# Editing a nanobody against an NlpC/P60 family protein

The target was a bacterial NlpC/P60 family protein, possibly a single domain of it, and the binder was a nanobody of 113 residues.

Target sequence: MVIDTALAQLGKPYVWAGAGPNVYDCSGLTQFAYRAAGITLPHSSRMQSTMGVPVDRAHLQPGDLVFYYSPVGHVGIYLGDGLMVHAPTSGDVVRVASIDMWGYNTARRLV

Starting design: QVQLQESGGGLVQPGGSLRLSCAASGTDSGLDFMGWYRQAPGKERELVASILGKRSRRYAESVEGRFTISRDNVKNTLYLQMNSLKPEDTAMYYCRDLLTLSWGQGTQVTVSS

Here is the predicted structure of the unmutated complex.
Amino acid sequence: MVIDTALAQLGKPYVWAGAGPNVYDCSGLTQFAYRAAGITLPHSSRMQSTMGVPVDRAHLQPGDLVFYYSPVGHVGIYLGDGLMVHAPTSGDVVRVASIDMWGYNTARRLV
Amino acid sequence: QVQLQESGGGLVQPGGSLRLSCAASGTDSGLDFMGWYRQAPGKERELVASILGKRSRRYAESVEGRFTISRDNVKNTLYLQMNSLKPEDTAMYYCRDLLTLSWGQGTQVTVSS
């Protein structure tokens, strides 16, 4: 549900402050996807990074949120096999990428 | 560039089955990140099934238990087996490479009572 909703957004533009259905920033994508599962998230990656329970990188499961930078400034949705879906930055689109991006910080499980 | 060609669509009665094929060329990724999307008239495209790496297969709730995504890496072909078809499944079906975001041209599935 969360993951399928997020993957349906692939190719849609990154726009700062976007939260769907047509454009997204990083935390807007996660907010949109989790709303489909009945979970309301704040539109802030930093605030999202304090919610749910911490998850070690070795124990990530599909649907977990992965966070980047210090202080936290980016978030994606883990898909499995070292990949996430995220809205990366201005000039780009929602896409699949490796979680081995620079700046990995923490992960959270909301369900 | 990645090229995707769907086939296998057609007209079926409710309860019937179809198998869609998507022939892929121009990629060496092994079809490890692929999706089937559909678009009904007047609606946005929606993801109905996906392969996410070696073992992960995911389905929309509306098709779970009825549709099966699979691949044949020797033939470089992605499949969607669609069973117990309903009129609501009527749509243009597209395969998509989820890494390159490339689309196929689509194949029409019509389920008519």
């Amino acid at each position: 549900m969360v993951i399928d909703t997020a993957l349906a957004q692939l190719g849609k533009p990154y726009v700062w402050a976007g939260a769907g259905p047509n454009v997204y920033d990083c935390s807007g994508l996660t907010q949109f996807a989790y709303r489909a599962a009945g979970i309301t998230l704040p539109h802030s990656s930093r605030m999202q990074s304090t919610m749910g329970v911490p998850v070690d990188r070795a124990h990530l499961q599909p649907g977990d949120l992965v966070f980047y930078y210090s202080p936290v400034g980016h978030v994606g949705i883990y898909l499995g096999d070292g990949l996430m879906v995220h809205a990366p930055t201005s000039g780009d689109v929602v896409r699949v990428a490796s979680i081995d991006m620079w700046g990995y910080n923490t992960a959270r499980r909301l369900v | 560039q990645v090229q995707l060609q769907e086939s296998g669509g057609g007209l079926v009665q409710p309860g019937g089955s179809l198998r869609l094929s998507c022939a892929a060329s121009g990629t060496d990724s092994g079809l490890d990140f692929m999706g089937w999307y559909r678009q009904a008239p007047g609606k946005e495209r929606e993801l109905v099934a996906s392969i996410l790496g070696k073992r992960s297969r995911r389905y929309a709730e509306s098709v779970e238990g009825r549709f099966t995504i699979s691949r044949d890496n020797v033939k470089n072909t992605l499949y969607l087996q669609m069973n117990s078809l309903k009129p609501e499944d009527t749509a243009m079906y597209y395969c998509r490479d989820l890494l390159t975001l490339s689309w196929g041209q689509g194949t029409q599935v019509t389920v008519s009572s």

Every structure and outcome here came from computation, and none from experiment. Residues are numbered sequentially along each chain, without an antibody numbering scheme.

The starting design lay across a short target helix and the loops and strands beside it. From the nanobody's framework, Tyr37 hydrogen-bonded to the backbone of the target's Leu7, Leu47 rested on Leu7 and Ala8, and Glu44 formed a salt bridge with Lys12. In CDR1, Phe33 leaned on the target's Leu83. CDR2 placed Leu52 against the target's Leu7 and Leu79, the Lys54 backbone against Asp81, and Arg58 beside Ile3 and Asp4. In CDR3, Arg96, Leu98 and Leu101 gathered around the target's Leu10, while Leu99 touched Val96.

Each mutant was made from, and compared with, the best design so far, called the parent.

## R96L

The binder's Arg96, in CDR3, lay against the target's Leu10 and hydrogen-bonded to its backbone. With leucine there, the modelled interaction got stronger, and this mutant became the parent. Leu96 only grazed Leu10, so new contacts did not explain the gain. Possibly, removing a charge from a cluster of leucines was worth more than the hydrogen bond.

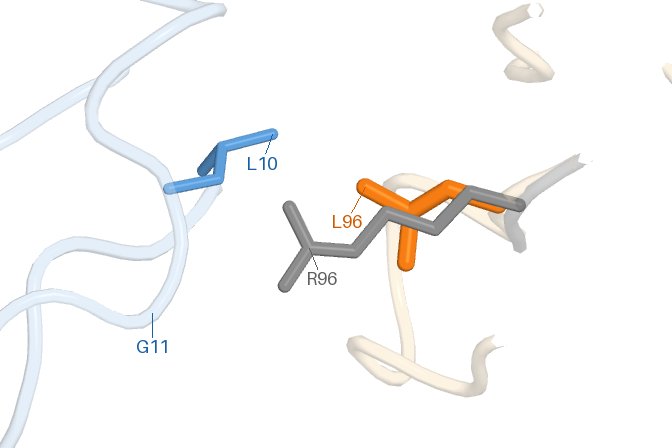
R96L beside the target's Leu10 and Gly11, with the old side chain in gray, the new one in orange and target residues in blue. These views use one predicted model apiece and draw its polar contacts as dashes; a bond that most other predictions lack is treated as absent in the text.

## G53V

Gly53, in CDR2, made only glancing contact with the target's Asp81. Valine weakened the modelled interaction, and the parent was kept. Val53 did press against Asp81, but a nonpolar side chain offers a carboxylate no hydrogen bond and may have screened it from water.

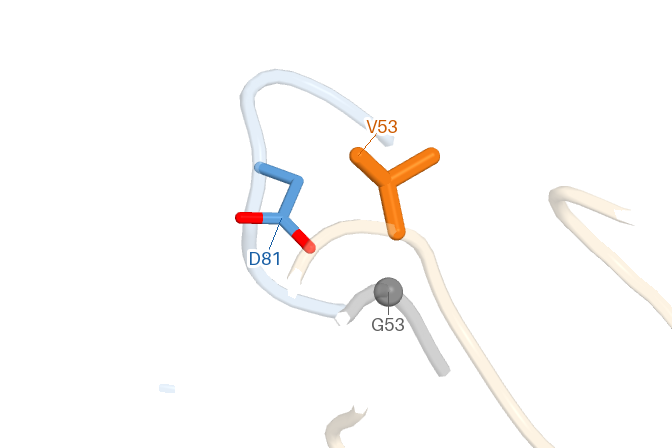
G53V with the target's Asp81.

## R58N

Arg58, also in CDR2, rested on the target's Ile3 and formed a salt bridge with Asp4. The modelled interaction got weaker with asparagine, so arginine stayed. Asn58 hardly reached Asp4 and no longer lay on Ile3. Short and neutral, it probably could replace neither arginine's reach nor its charge.

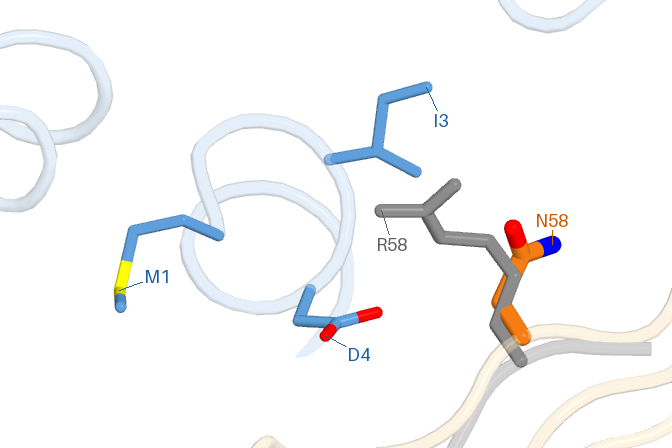
R58N near the target's Met1, Ile3 and Asp4.

## Y59R

The binder's neighbouring Tyr59 just brushed the target's Asp4. Changing it to arginine left the modelled interaction about the same, and the edit was not carried forward. Arg59 was equally peripheral, apparently too poorly placed to pair its charge with the aspartate.

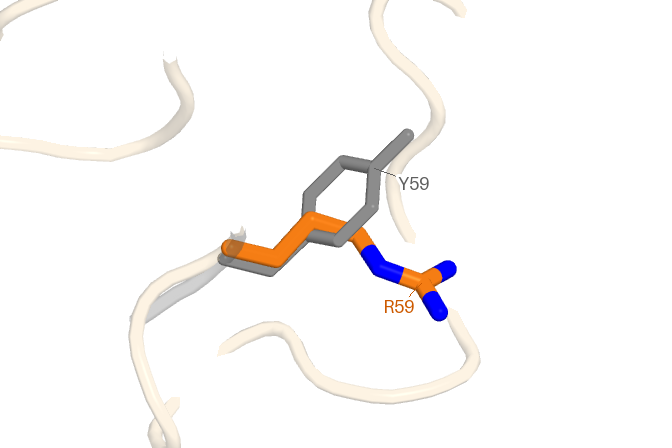
Y59R, with no target residue close enough to be drawn.

## L98P

Leu98 was one of the CDR3 side chains lying against the target's Leu10. Proline made the modelled interaction much weaker and was discarded. The mutant could not be placed on the target with confidence, so its contacts could not be interpreted. Proline restricts the backbone and lacks an amide hydrogen, which may have distorted the loop.

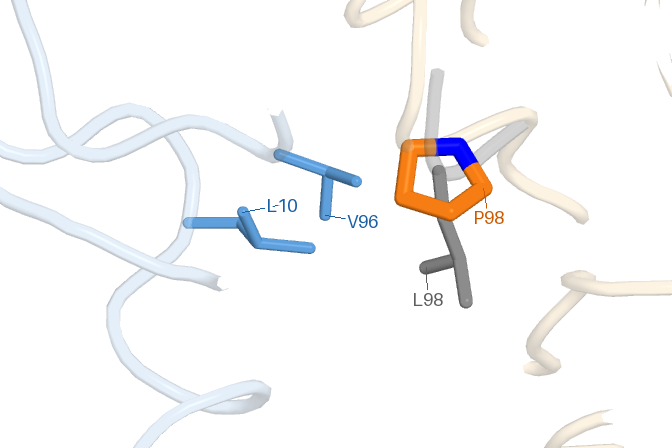
L98P with the target's Leu10 and Val96.

## F33Y

Phe33, in CDR1, leaned on the target's Leu83. Tyrosine strengthened the modelled interaction, and the mutant took over as parent. Tyr33 kept the Leu83 contact while also lying against Asp81 and hydrogen-bonding to it. Elsewhere, the binder's Leu47 gained contact with the target's Ala8. The added hydroxyl probably let one residue serve both a nonpolar patch and the acid beside it.

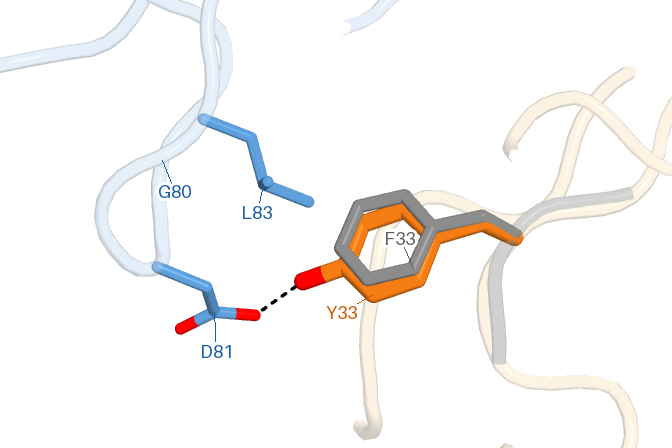
F33Y beside the target's Gly80, Asp81 and Leu83.

## R58K

In this parent, Arg58 lay along the target's Ile3 and Asp4, still forming its salt bridge. Although lysine preserved the charge, the modelled interaction got much weaker, and the edit was dropped. Lys58 scarcely touched Asp4, and a new hydrogen bond from the binder's Arg45 to the target's Leu10 backbone did not compensate. Arginine's longer reach and flat guanidinium group seemed to matter beyond charge alone.

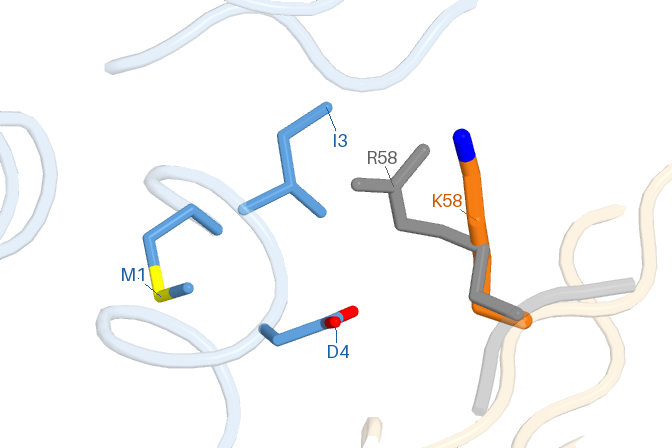
R58K near the target's Met1, Ile3 and Asp4.

## Y33P

The parent's Tyr33 touched the target's Asp81 and Leu83 and hydrogen-bonded to the aspartate. A large loss in the modelled interaction followed the change to proline, so tyrosine remained. Pro33 retained only the Leu83 contact. The binder's Lys54 backbone picked up a hydrogen bond to Asp81, but its Leu47 lost the target's Ala8. A backbone bond was apparently a poor substitute for the aromatic ring and hydroxyl.

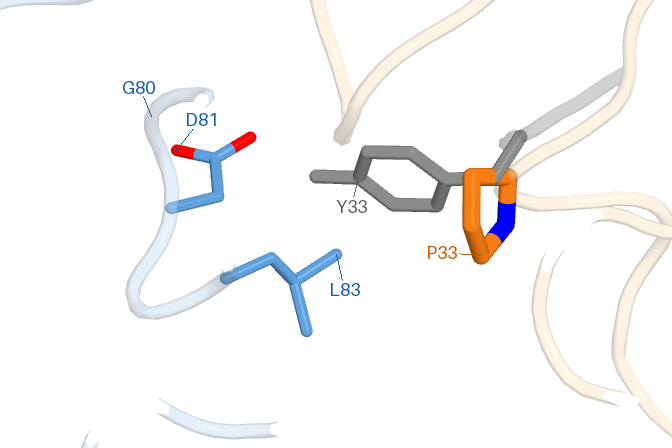
P replacing Y in the Y33P edit, with the target's Gly80, Asp81 and Leu83.

## L101F

Leu101, in CDR3, sat against the target's Leu10 and Arg95. With phenylalanine, the modelled interaction became much weaker, and the parent stood. Phe101 touched Leu10 and Gly11 but lost Arg95, while the binder's Leu99 switched from the target's Val96 to Leu83. The ring may have fitted leucine's space badly enough to shift CDR3.

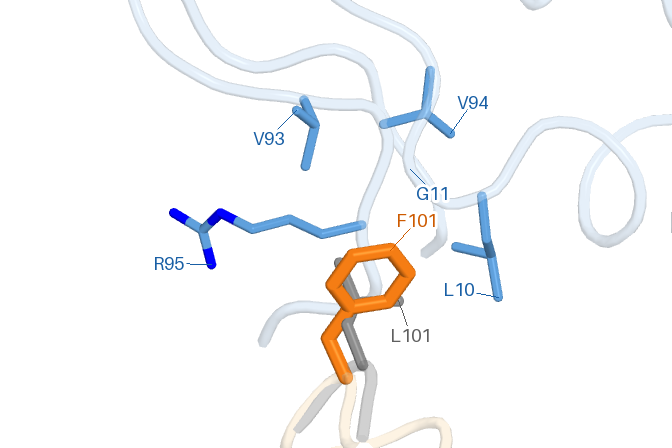
L101F among the target's Leu10, Gly11, Val93, Val94 and Arg95.

## G53H

The binder's Gly53 still sat at the fringe of the target's Asp81. Histidine gave a weaker modelled interaction and was not kept. His53 made almost no contact with Asp81 either, so the contacts left the loss unexplained. Perhaps the loop accommodated the ring poorly and gained no bond in return.

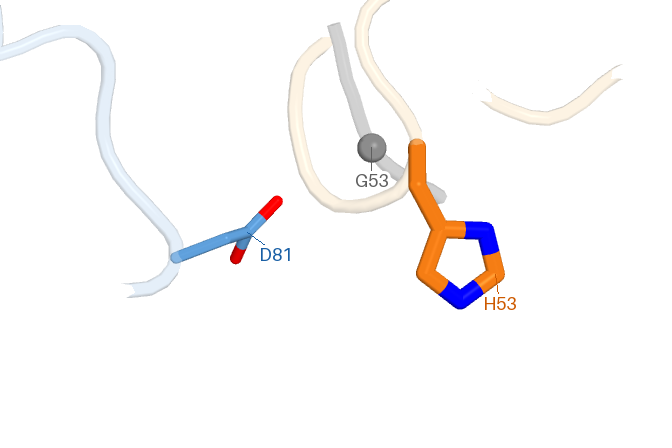
G53H with the target's Asp81.

## L101Y

Tyrosine was next put in place of Leu101, which spanned the target's Leu10 and Arg95. The modelled interaction weakened sharply, and leucine was retained. Tyr101 held only Leu10, and the binder's Leu99 again traded the target's Val96 for Leu83. The binder's Arg45 gained a hydrogen bond to the Leu10 backbone, but this was not enough. The resemblance to phenylalanine suggested a problem with ring shape.

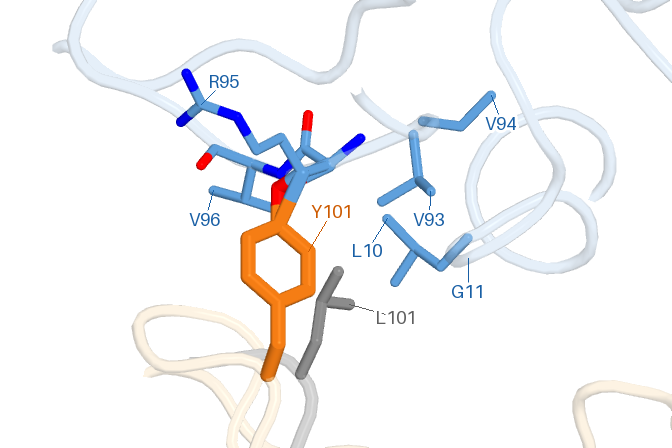
L101Y among the target's Leu10, Gly11, Val93, Val94, Arg95 and Val96.

## R58Y

Arg58 supplied both packing against the target's Ile3 and Asp4 and a salt bridge to the latter. Swapping it for tyrosine left the modelled interaction much weaker, and the parent was unchanged. Tyr58 rested on Ile3 but gave up Asp4, suggesting that covering the nonpolar neighbour could not replace the ion pair.

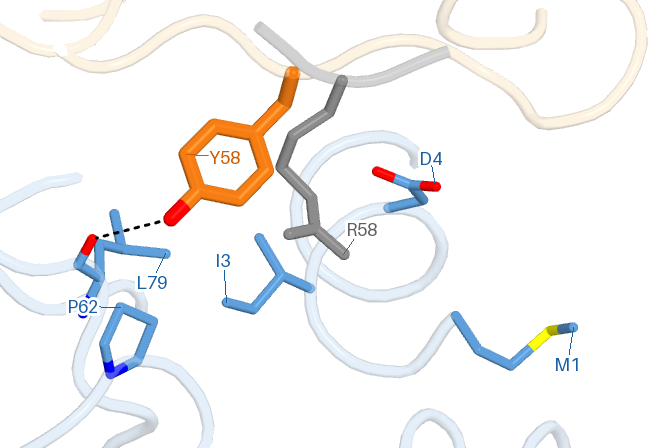
R58Y with the target's Met1, Ile3, Asp4, Pro62 and Leu79.

## R58I

Isoleucine then replaced the same arginine, the partner of the target's Ile3 and Asp4. The modelled interaction got far weaker, and this mutant was set aside. Ile58 lay against Asp4 with no charge to offer and missed Ile3, while the binder's Leu47 lost the target's Ala8. Of the residues tried here, only arginine engaged both neighbours and made the salt bridge, which likely explained its advantage.

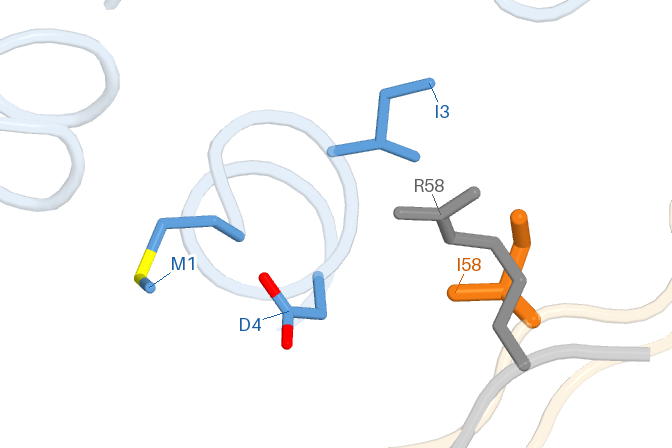
R58I near the target's Met1, Ile3 and Asp4.

## Y33R

Tyr33 linked the target's Leu83 with Asp81, to which it hydrogen-bonded. Arginine in its place greatly weakened the modelled interaction and was not adopted. Despite its positive charge, Arg33 made no salt bridge with Asp81 and touched only Leu83. The contact between the binder's Leu47 and the target's Ala8 also disappeared. The rigid tyrosine ring probably positioned a hydrogen-bond donor in a way the flexible arginine did not.

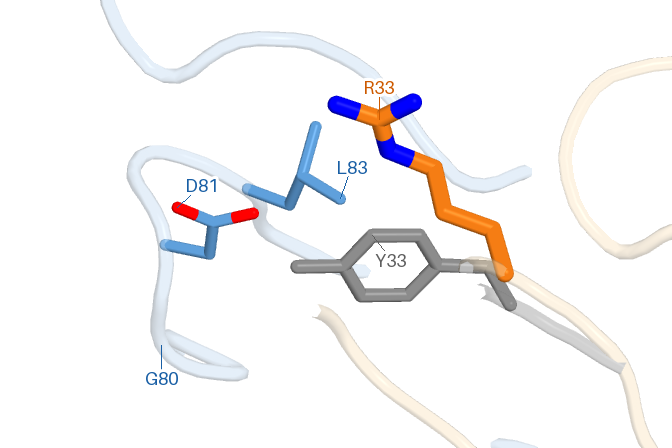
Y33R beside the target's Gly80, Asp81 and Leu83.

## L101S

This edit put a small polar residue where Leu101 met the target's Leu10 and Arg95. The result was a much weaker modelled interaction, so the parent carried on. Ser101 lost Leu10 and only skimmed Arg95, and the binder's Leu99 once more moved from the target's Val96 to Leu83. Since larger and smaller residues caused the same shift, leucine's particular size and shape probably helped to seat CDR3.

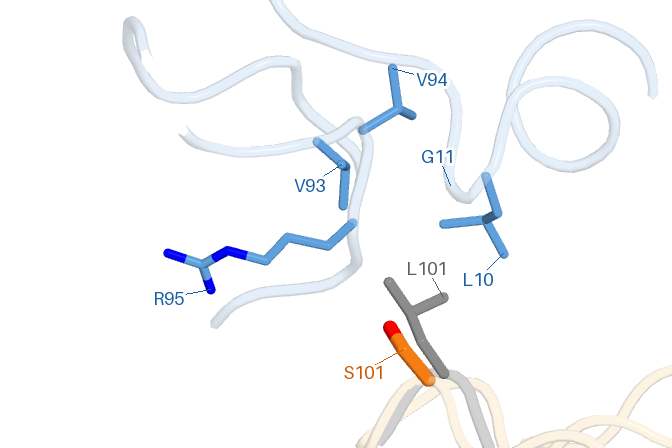
L101S among the target's Leu10, Gly11, Val93, Val94 and Arg95.

## L52W

In the parent, Leu52 of CDR2 rested on the target's Leu7. The modelled interaction got weaker with tryptophan, and the edit was left behind. Trp52 lay on Leu79 instead. The binder's Tyr33 stopped packing against the target's Asp81, and its Leu47 lost Asp4 and Ala8. The bulky indole may have nudged the surrounding surfaces apart.

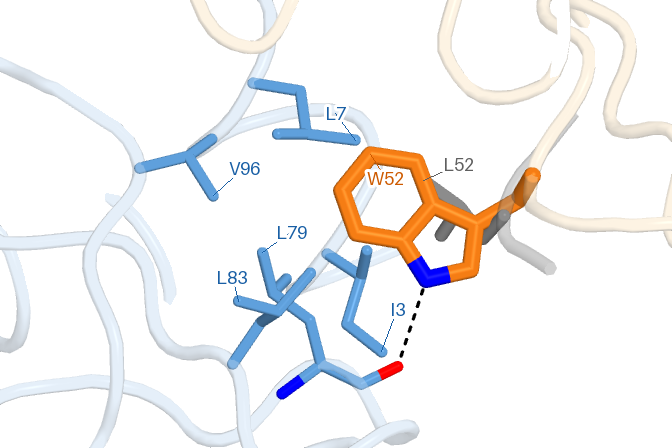
L52W with the target's Ile3, Leu7, Leu79, Leu83 and Val96.

## L98M

The parent's Leu98 lay against the target's Leu10. Methionine made the modelled interaction stronger, and this mutant became the new parent. Met98 reached the target's Leu7 as well as Leu10, and the binder's Arg45 gained a hydrogen bond to the Leu10 backbone. That bond had also appeared in mutants predicted to be much weaker, so the likelier benefit was a longer, flexible side chain covering more nonpolar surface.

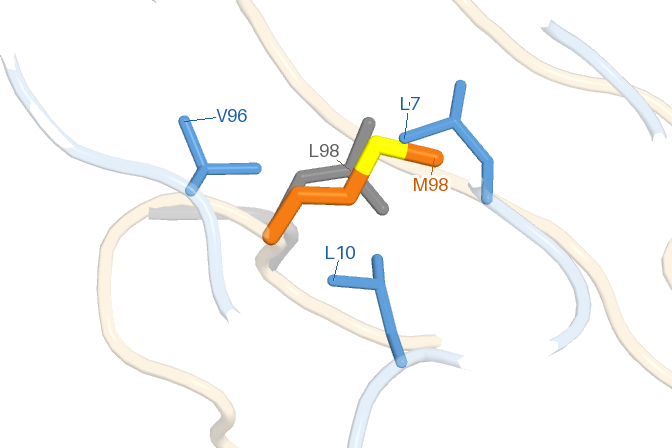
L98M with the target's Leu7, Leu10 and Val96.

## G53N

Asparagine replaced the binder's Gly53, which had little contact with the target's Asp81. The modelled interaction was essentially unchanged, and glycine was kept. Asn53 hydrogen-bonded to Asp81, and the binder's Tyr33 gained contact with the target's Leu79. These gains may simply have offset a cost of replacing glycine, which would also fit the losses with valine and histidine.

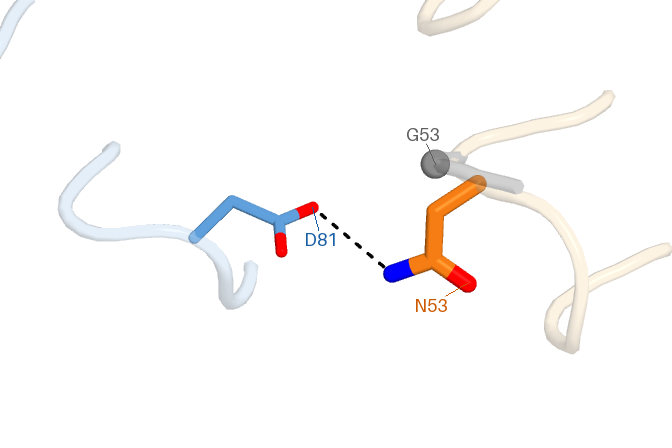
G53N with the target's Asp81.

## The final design

The best design carried R96L, F33Y and L98M. Its modelled interaction was much stronger than that of the starting design, and its interface was predicted with confidence.

Final design: QVQLQESGGGLVQPGGSLRLSCAASGTDSGLDYMGWYRQAPGKERELVASILGKRSRRYAESVEGRFTISRDNVKNTLYLQMNSLKPEDTAMYYCLDMLTLSWGQGTQVTVSS

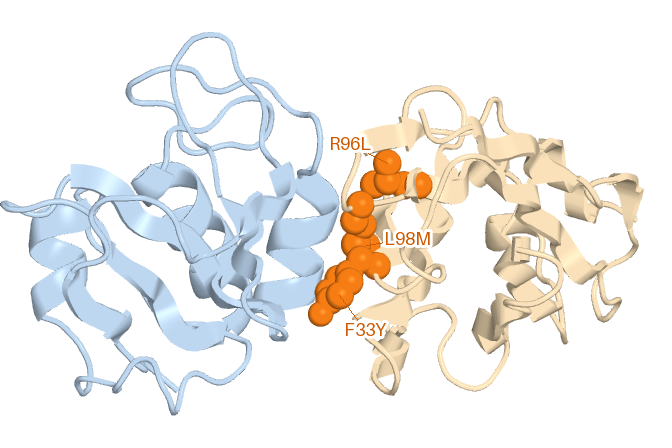
The whole final complex, with the target in pale blue, the binder in pale orange and the side chains that differ from the start as orange spheres.

## What this target wants from a binder

The predictions favor nonpolar, aliphatic cover for the target's Leu7 and Leu10. In the final design, the binder's Leu52 lay on Leu7, Leu96 on Leu10 and Met98 on both, while Leu101 spanned Leu10 and Arg95.

Around that patch, they favor precisely placed polar groups: arginine at binder position 58 to lie on the target's Ile3 and pair with Asp4, and tyrosine at 33 to cover Leu83 and hydrogen-bond to Asp81. The framework also contributed, although its residues were never varied. Tyr37 and Arg45 bonded to the target's backbone at Leu7 and Leu10, Glu44 paired with Lys12, and Leu47 rested on Asp4 and Ala8.

The predictions argue against proline at binder positions 33 and 98, arginine at 33 and 96, tryptophan at 52, and aromatic rings or serine at 101. Even lysine was a poor replacement at 58. Nothing tried at 53 improved on glycine, and arginine at 59 added nothing. Overall, they favor side chains that fit the local shape, since a new hydrogen bond or a complementary charge did not by itself ensure a stronger modelled interaction.